User: The target is the protein GrpE from Candidatus Nomurabacteria, possibly just one domain of it, and the binder is a nanobody. How does the starting design sit?

Target: MDENWRKGVEYIYSQMNTVFEEYGVKAVGEVGESFDPVIHQPVEMVPTDKKEEDHKVSSVVQKGYKLGERVLRPARVNLYEYKDGDK

Starting nanobody: QVQLQESGGGLVQPGGSLRLSCAASGSTSSIGLSGWYRQVPGKERELVATISRSGSTRFADSARGRFTISRGNAKNTVYLQMNNLKPEDTAVYYCWSHGRYAEHSVTWGQGTQVTVSS

Folding the sequences together gives this model.
Amino acid sequence: MDENWRKGVEYIYSQMNTVFEEYGVKAVGEVGESFDPVIHQPVEMVPTDKKEEDHKVSSVVQKGYKLGERVLRPARVNLYEYKDGDK
Amino acid sequence: QVQLQESGGGLVQPGGSLRLSCAASGSTSSIGLSGWYRQVPGKERELVATISRSGSTRFADSARGRFTISRGNAKNTVYLQMNNLKPEDTAVYYCWSHGRYAEHSVTWGQGTQVTVSS
Repeated sequence: MDENWRKGVEYIYSQMNTVFEEYGVKAVGEVGESFDPVIHQPVEMVPTDKKEEDHKVSSVVQKGYKLGERVLRPARVNLYEYKDGDK
Repeated sequence: QVQLQESGGGLVQPGGSLRLSCAASGSTSSIGLSGWYRQVPGKERELVATISRSGSTRFADSARGRFTISRGNAKNTVYLQMNNLKPEDTAVYYCWSHGRYAEHSVTWGQGTQVTVSS
């Protein structure tokens, strides 16, 4: 019973993704991406002591979507902010 | 509400330099995460440089080593110093800024044309 219901939900999700792909809608927002003000909406800055993480997405609060260059909904993300020495 | 005004664009010879300025105005005295974006006609837009409120900077590979980004003393102005300019740097440059508070969206300037041509 629970497995059949879960399989049904997974099928519906798969069909949604198939439709998105047919129309060229792509998800945006992944951890580790560099910040892009066109596709990301910052929510919170998270401190980091690693310079290579600066301005990268630390977590995705809400995925976004785009169609070609048109952003349908930006991804809501938290961003790392590097502490530059004692600054 | 923040409004952004760009200046400093223009025509320059290859190898030359330009300094773009972005001044924030409105009811706020400071801006947070900010930067520059550019649009080359017929190509995808490119994030050029960012600067955080604390002064941390990041650059696109195409700009690294040639461009610098900084803030004015009052933290309501952002500068992009562009050196050793090349024809491929020709684009409309847009200033952008995210306010200090989470509910503020990204604000964009009107754009300033940079043309690198002999």

Expert: All structures and binding effects here are predictions from scoring modelled interfaces, with nothing measured. Numbering runs sequentially along each chain, without an antibody scheme.

The nanobody's Leu33, Tyr37, Leu47, Trp96, Val106 and Trp108 cover a hydrophobic patch formed by target Phe35, Pro37 and Val38. CDR2 meets the more polar target His55 and Glu81, while CDR3 reaches target Pro42 and Val43. Each round mutates the nanobody and is compared with the parent sequence, the best design so far.

User: What does Leu33Trp + Thr50Ser + Ser52Gln do? Leu33 in CDR1 rests on target Phe35, while CDR2's Thr50 and Ser52 lie against target His55 and Glu81.

Expert: It is predicted to be harmful, and the model finds no reliable binding pose. The larger tryptophan or glutamine may crowd the interface, but the mutations cannot be judged separately.

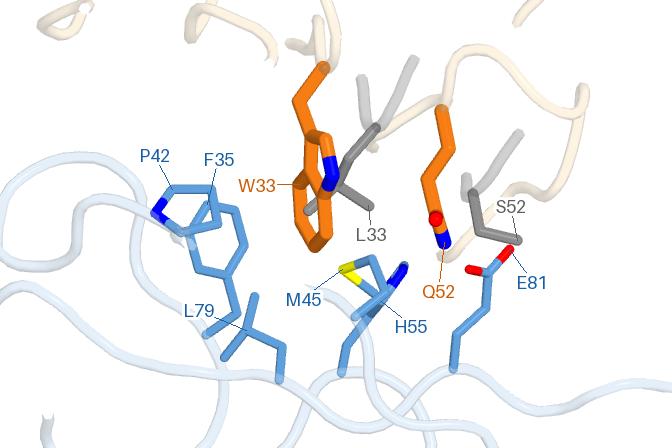
Leu33Trp and Ser52Gln near target Phe35, His55 and Glu81, with old side chains gray, new ones orange and target residues blue. Only one of the repeated predictions is pictured each time, with dashes for its possible hydrogen bonds; the description keeps to bonds found in a majority of the models.

User: And Ala102Pro, where the CDR3 alanine touches target Val43?

Expert: The prediction is neutral, so the parent sequence stays. Proline keeps that contact and adds a backbone hydrogen bond to target Gln41, with no evident payoff.

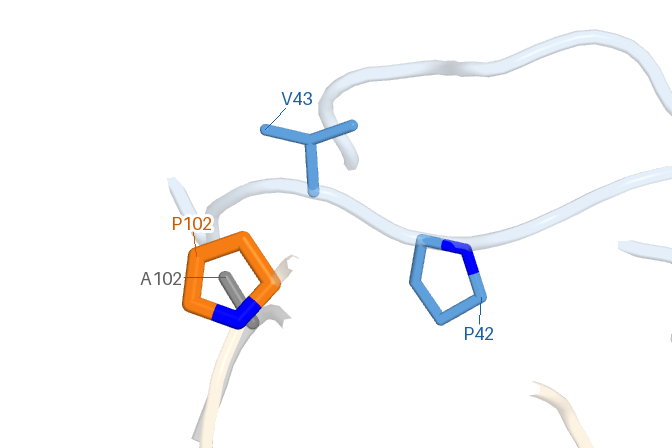
Ala102Pro beside target Pro42 and Val43.

User: How about Ser52Asp + Arg53Pro + Ser56Tyr in CDR2? Ser52 contacts target Glu81, Arg53 only grazes it, and Ser56 brushes target Asp54, His55 and Tyr82.

Expert: This variant underperforms in silico and has no dependable pose. Aspartate beside a glutamate could be repelled, though proline's rigidity or tyrosine's bulk might also matter.

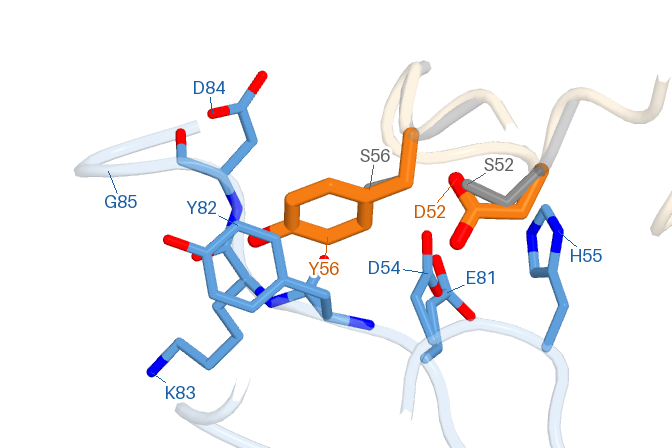
Ser56Tyr and Ser52Asp, laid onto the parent's pose, near target Asp54, His55 and Glu81.

User: Ser54 in CDR2 hydrogen-bonds to target Glu81. What happens with Ser54His?

Expert: It is predicted to be harmless, without earning a place in the parent sequence. Histidine preserves the hydrogen bond and also leans against that glutamate, suggesting room for a larger donor.

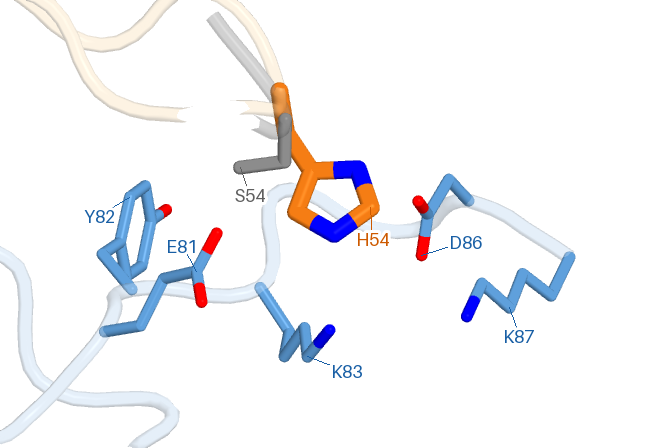
Ser54His near target Glu81, Tyr82 and Lys83.

User: What about Ser56Asp, at the serine that skims target Asp54, His55 and Tyr82?

Expert: By the model, it is less likely to bind, and its placement is uncertain. A negative charge probably fits poorly so near target Asp54, even where the original contact is light.

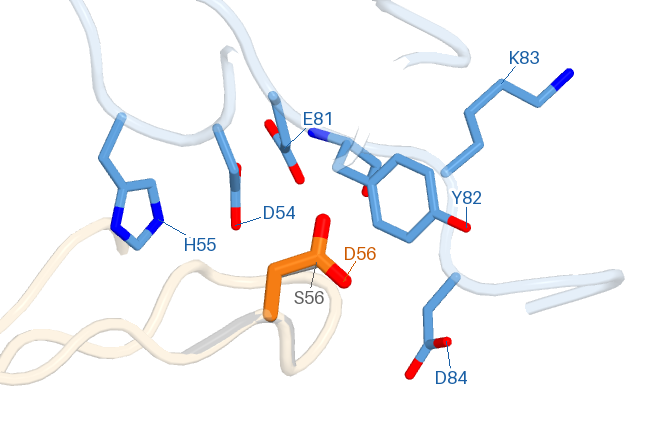
Ser56Asp, laid onto the parent's pose, near target Asp54, His55 and Tyr82.

User: How does Leu33Asn fare, replacing the leucine against target Phe35?

Expert: It is predicted to be deleterious, with no convincing pose. A polar amide is likely a poor substitute for leucine's hydrocarbon against an aromatic ring.

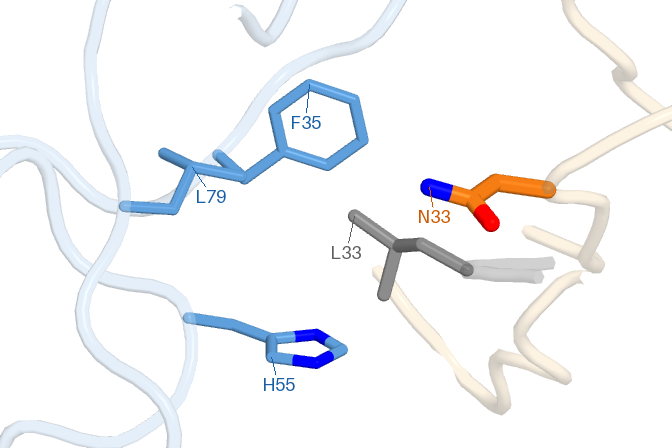
Leu33Asn near target Phe35, His55 and Leu79.

User: Consider Ile51Arg + Ser54Arg + Trp96Leu. Ile51 in CDR2 hardly reaches target His55, Ser54 bonds to target Glu81, and Trp96 in CDR3 covers target Phe35 and Pro37.

Expert: The combination is inferior by the score, and no pose is trustworthy. Losing tryptophan's broad surface over the hydrophobic patch is one plausible cause, but this round isolates no mutation.

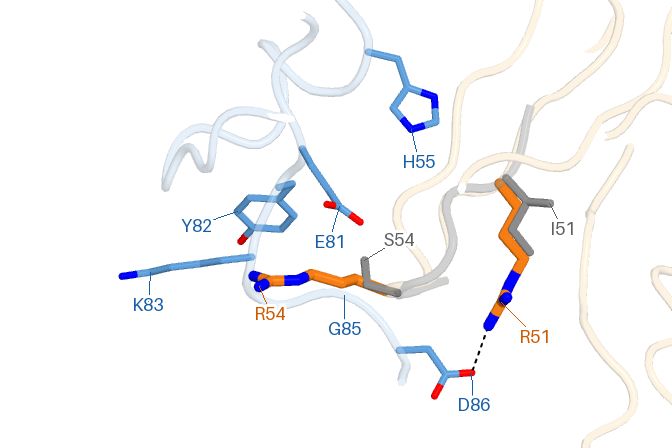
Ser54Arg and Ile51Arg near target His55, Glu81 and Lys83.

User: And Arg53Leu, given that the arginine only grazes target Glu81?

Expert: It comes out about level by the score and is not kept. The arginine may contribute little, although the variant's pose is too uncertain to confirm that.

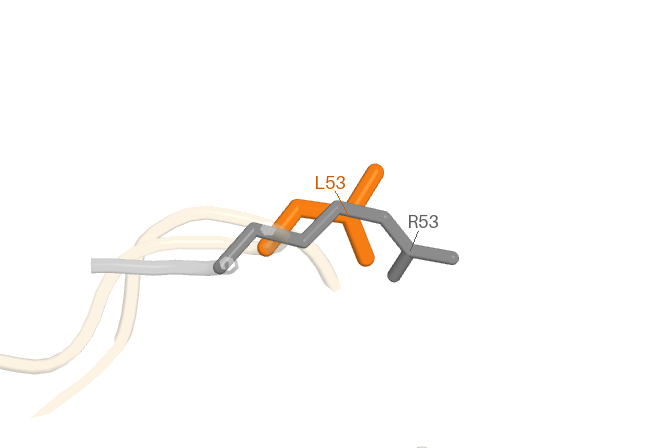
Arg53Leu, with no target residue close enough to draw.

User: Ser52 and Ser54 both meet target Glu81. What does Ser52Asp + Ser54Gly do?

Expert: The pair is predicted to be harmful and yields no settled pose. It removes hydroxyl groups and brings an acid toward that glutamate, and either could weaken the modelled binding.

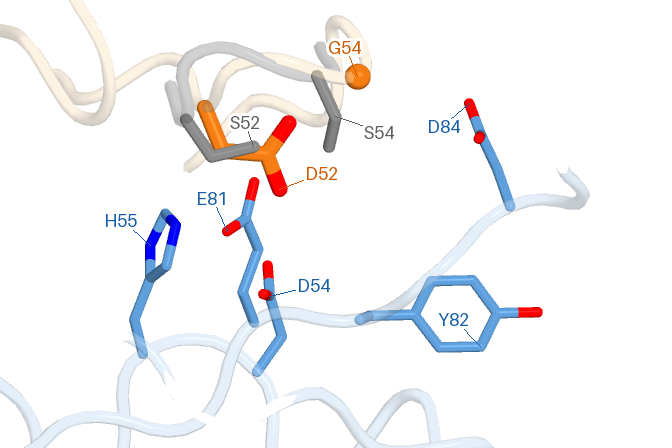
Ser52Asp and Ser54Gly near target Asp54, His55 and Glu81.

User: What of Ile51Asn + Ser52Lys? The old residues brush target His55 and contact target Glu81, respectively.

Expert: This underperforms in silico, again without a reliable pose. Lysine complements glutamate in charge but may be too long here, or losing isoleucine may unsettle the nanobody's own packing.

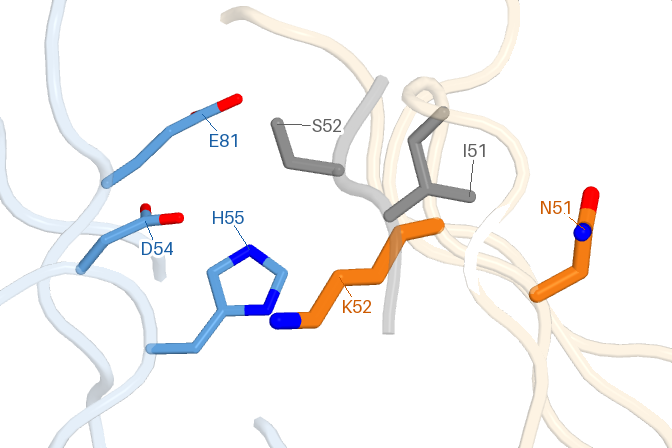
Ser52Lys and Ile51Asn near target Asp54, His55 and Glu81.

User: How about Thr50Ser + Val106Ile? Thr50 lies against target His55, and Val106 in CDR3 against target Pro37.

Expert: It is far superior by the score and becomes the parent sequence. Ser50 hydrogen-bonds to target His55, while Ile106 stays on target Pro37. Nanobody Arg58 gains contact with target Lys56, though nanobody Tyr37 loses its hydrogen bond to target Asp36.

Dropping threonine's methyl may let the hydroxyl reach the histidine, and isoleucine offers more hydrophobic surface, but the credit cannot be divided. Thr50Ser was also in the first round, so its companions there may have masked a useful change.

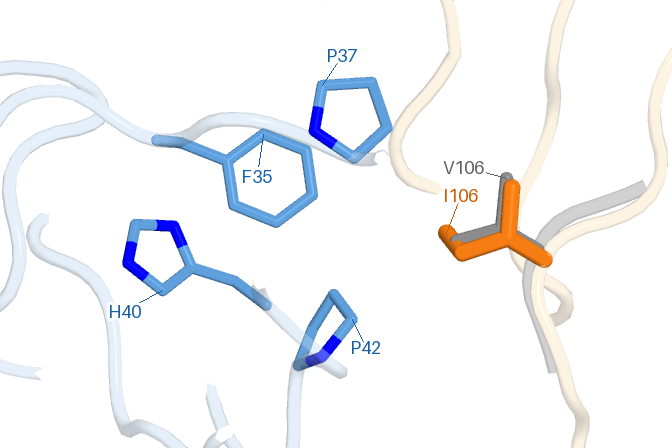
Val106Ile near target Phe35, Pro37 and Pro42.

User: His98 in CDR3 sits against target Pro42. What does His98Trp do?

Expert: It is predicted to be beneficial and is carried forward. Tryptophan spreads across target Pro42, Val43 and Met45 and hydrogen-bonds to the Pro42 backbone. Nanobody Arg100 gains a salt bridge with target Glu44, while nanobody Ala102 lets go of target Gln41 and Val43. The indole seems well suited because it combines a wide nonpolar face with a hydrogen-bond donor.

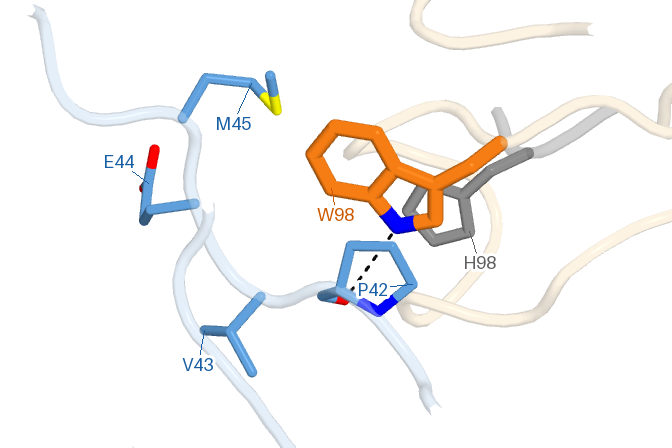
His98Trp beside target Pro42, Val43 and Met45.

User: And Ser50Thr + Arg100Lys + Ser105Glu? Ser50 bonds to target His55, Arg100 pairs with target Glu44, and Ser105 in CDR3 skims target Gln41.

Expert: By the model, this variant is less likely to bind. Thr50 touches the histidine without bonding, Lys100 finds no steady partner, and Glu105 remains peripheral. Nanobody Trp98 also loses its bond to the target Pro42 backbone. These lost polar contacts together probably explain the decline.

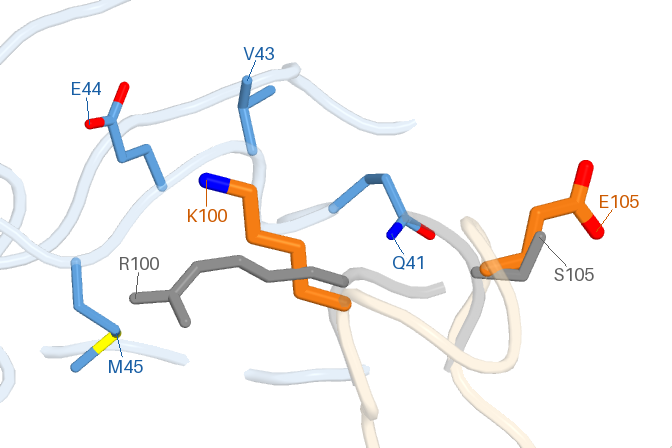
Arg100Lys and Ser105Glu near target Gln41, Val43 and Glu44.

User: What about Leu33Met + Ser50Gly + Ile51Leu? Leu33 rests on target Phe35, Ser50 bonds to target His55, and Ile51 lightly touches that histidine.

Expert: It is predicted to be strongly deleterious, with no credible pose. Glycine cannot supply serine's side-chain hydrogen bond, and the hydrophobic swaps, although conservative, may disturb the fit.

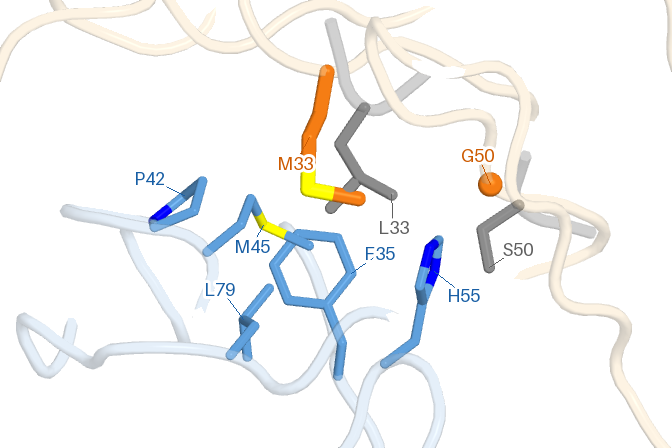
Leu33Met and Ser50Gly near target Phe35, His55 and Leu79.

User: In the parent sequence, Ser52 hydrogen-bonds to target Glu81, Ser105 brushes target Gln41, and Ile106 contacts target Pro37 and Pro42. How does Ser52Asp + Ser105Lys + Ile106Gln fare?

Expert: It is far inferior by the score and cannot be placed with confidence. Likely liabilities are an acid replacing the donor to the glutamate and a polar amide facing the prolines.

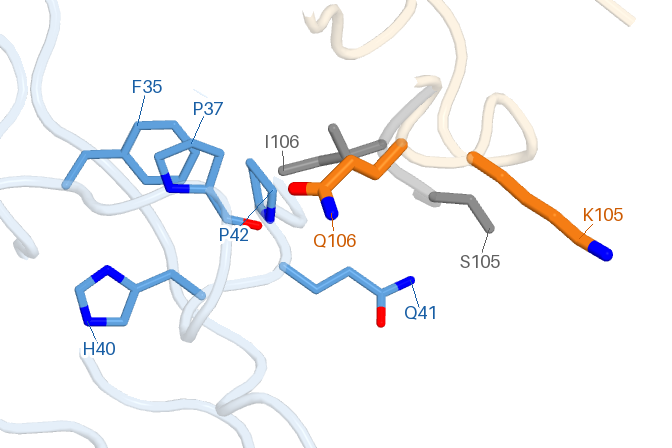
Ile106Gln and Ser105Lys, laid onto the parent's pose, near target Pro37, Gln41 and Pro42.

User: What does Ser54Arg + Gly55Pro + Arg100Lys do? Ser54 bonds to target Glu81, Gly55 in CDR2 has no steady partner, and Arg100 pairs with target Glu44.

Expert: It outperforms the parent sequence in silico and replaces it. Arg54 forms a salt bridge with target Glu81, lies along target Lys83 and Gly85, and bonds to the Lys83 backbone. Pro55 makes a backbone-to-backbone hydrogen bond with target Asp86, which nanobody Thr57 now bonds to as well. Lys100 holds the salt bridge to target Glu44.

Arginine's reach and charge plausibly suit this acidic stretch, and proline may steady the loop. Both Ser54Arg and Arg100Lys appeared earlier in inferior combinations, so the gain belongs to this set as a whole.

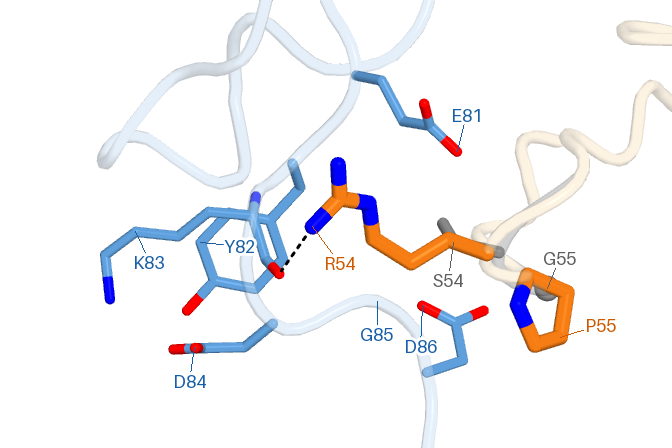
Ser54Arg and Gly55Pro near target Glu81, Lys83, Gly85 and Asp86.

User: And Ser50Ala + Ser52Asn + Trp98Leu? The serines bond to target His55 and Glu81, and Trp98 covers target Pro42, Val43 and Met45.

Expert: It is predicted to be very harmful. The pose shifts, Ala50 has no steady contact, and Asn52 bonds to target Asp54 instead. Nanobody Arg54 likewise moves its salt bridge from target Glu81 to target Asp54. Leu98 touches target Phe35, Pro42 and Met45 but lacks tryptophan's hydrogen bond. The new contacts apparently cannot replace the old network.

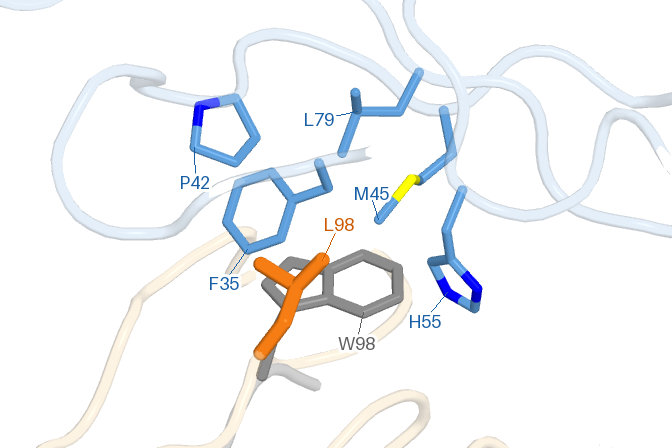
Trp98Leu, with the old binder laid onto the new pose, near target Phe35, Pro42 and Met45.

User: How about Ile51Phe + Arg54Asn + Ala102Gly? Ile51 grazes target His55, Arg54 engages target Glu81, Lys83 and Gly85, and Ala102 has no steady contact.

Expert: This is much less likely to bind, by the model. Phe51 and Gly102 add no contacts, and Asn54 stays on target Glu81 without the salt bridge or the reach to target Lys83. Backbone hydrogen bonds also vanish, from nanobody Pro55 and Thr57 to target Asp86 and from nanobody Ser56 to target His55. Losing arginine may loosen the whole loop, though phenylalanine's bulk could contribute.

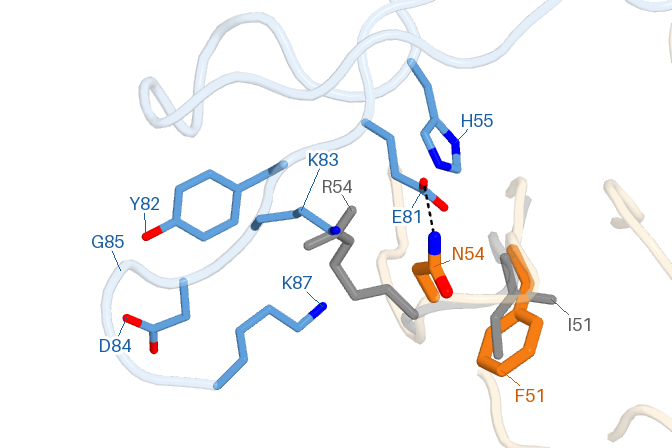
Arg54Asn and Ile51Phe near target His55, Glu81 and Lys83.

User: Which design is best overall, and what does this target want?

Expert: The best carries Thr50Ser + Ser54Arg + Gly55Pro + His98Trp + Arg100Lys + Val106Ile. It is far superior to the start by the score, with a confidently modelled interface.

Final nanobody: QVQLQESGGGLVQPGGSLRLSCAASGSTSSIGLSGWYRQVPGKERELVASISRRPSTRFADSARGRFTISRGNAKNTVYLQMNNLKPEDTAVYYCWSWGKYAEHSITWGQGTQVTVSS

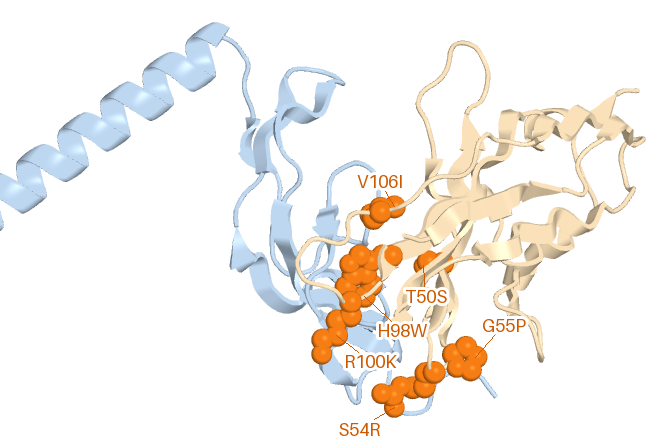
The final complex, with the target pale blue, the binder pale orange and side chains that differ from the start as orange spheres.

The predictions favor hydrophobic cover over target Phe35, Pro37 and Val38, supplied by nanobody Leu33, Tyr37, Leu47, Trp96, Ile106 and Trp108. At nanobody position 98, they favor a large aromatic donor spanning target Pro42, Val43 and Met45, with a positive residue at 100 for target Glu44.

In CDR2, they favor small hydroxyl side chains at 50, 52 and 56, facing target His55, Glu81 and Asp54. Arginine at 54 together with proline at 55 extends the modelled interface from target Glu81 to Asp86.

They disfavor a polar residue at nanobody position 33 and an acid at 56, each tested alone. Evidence from combinations also cautions against replacing Ser52, especially with aspartate, changing Ile51, removing the hydroxyl at 50, shrinking either Trp96 or Trp98, or making position 106 polar.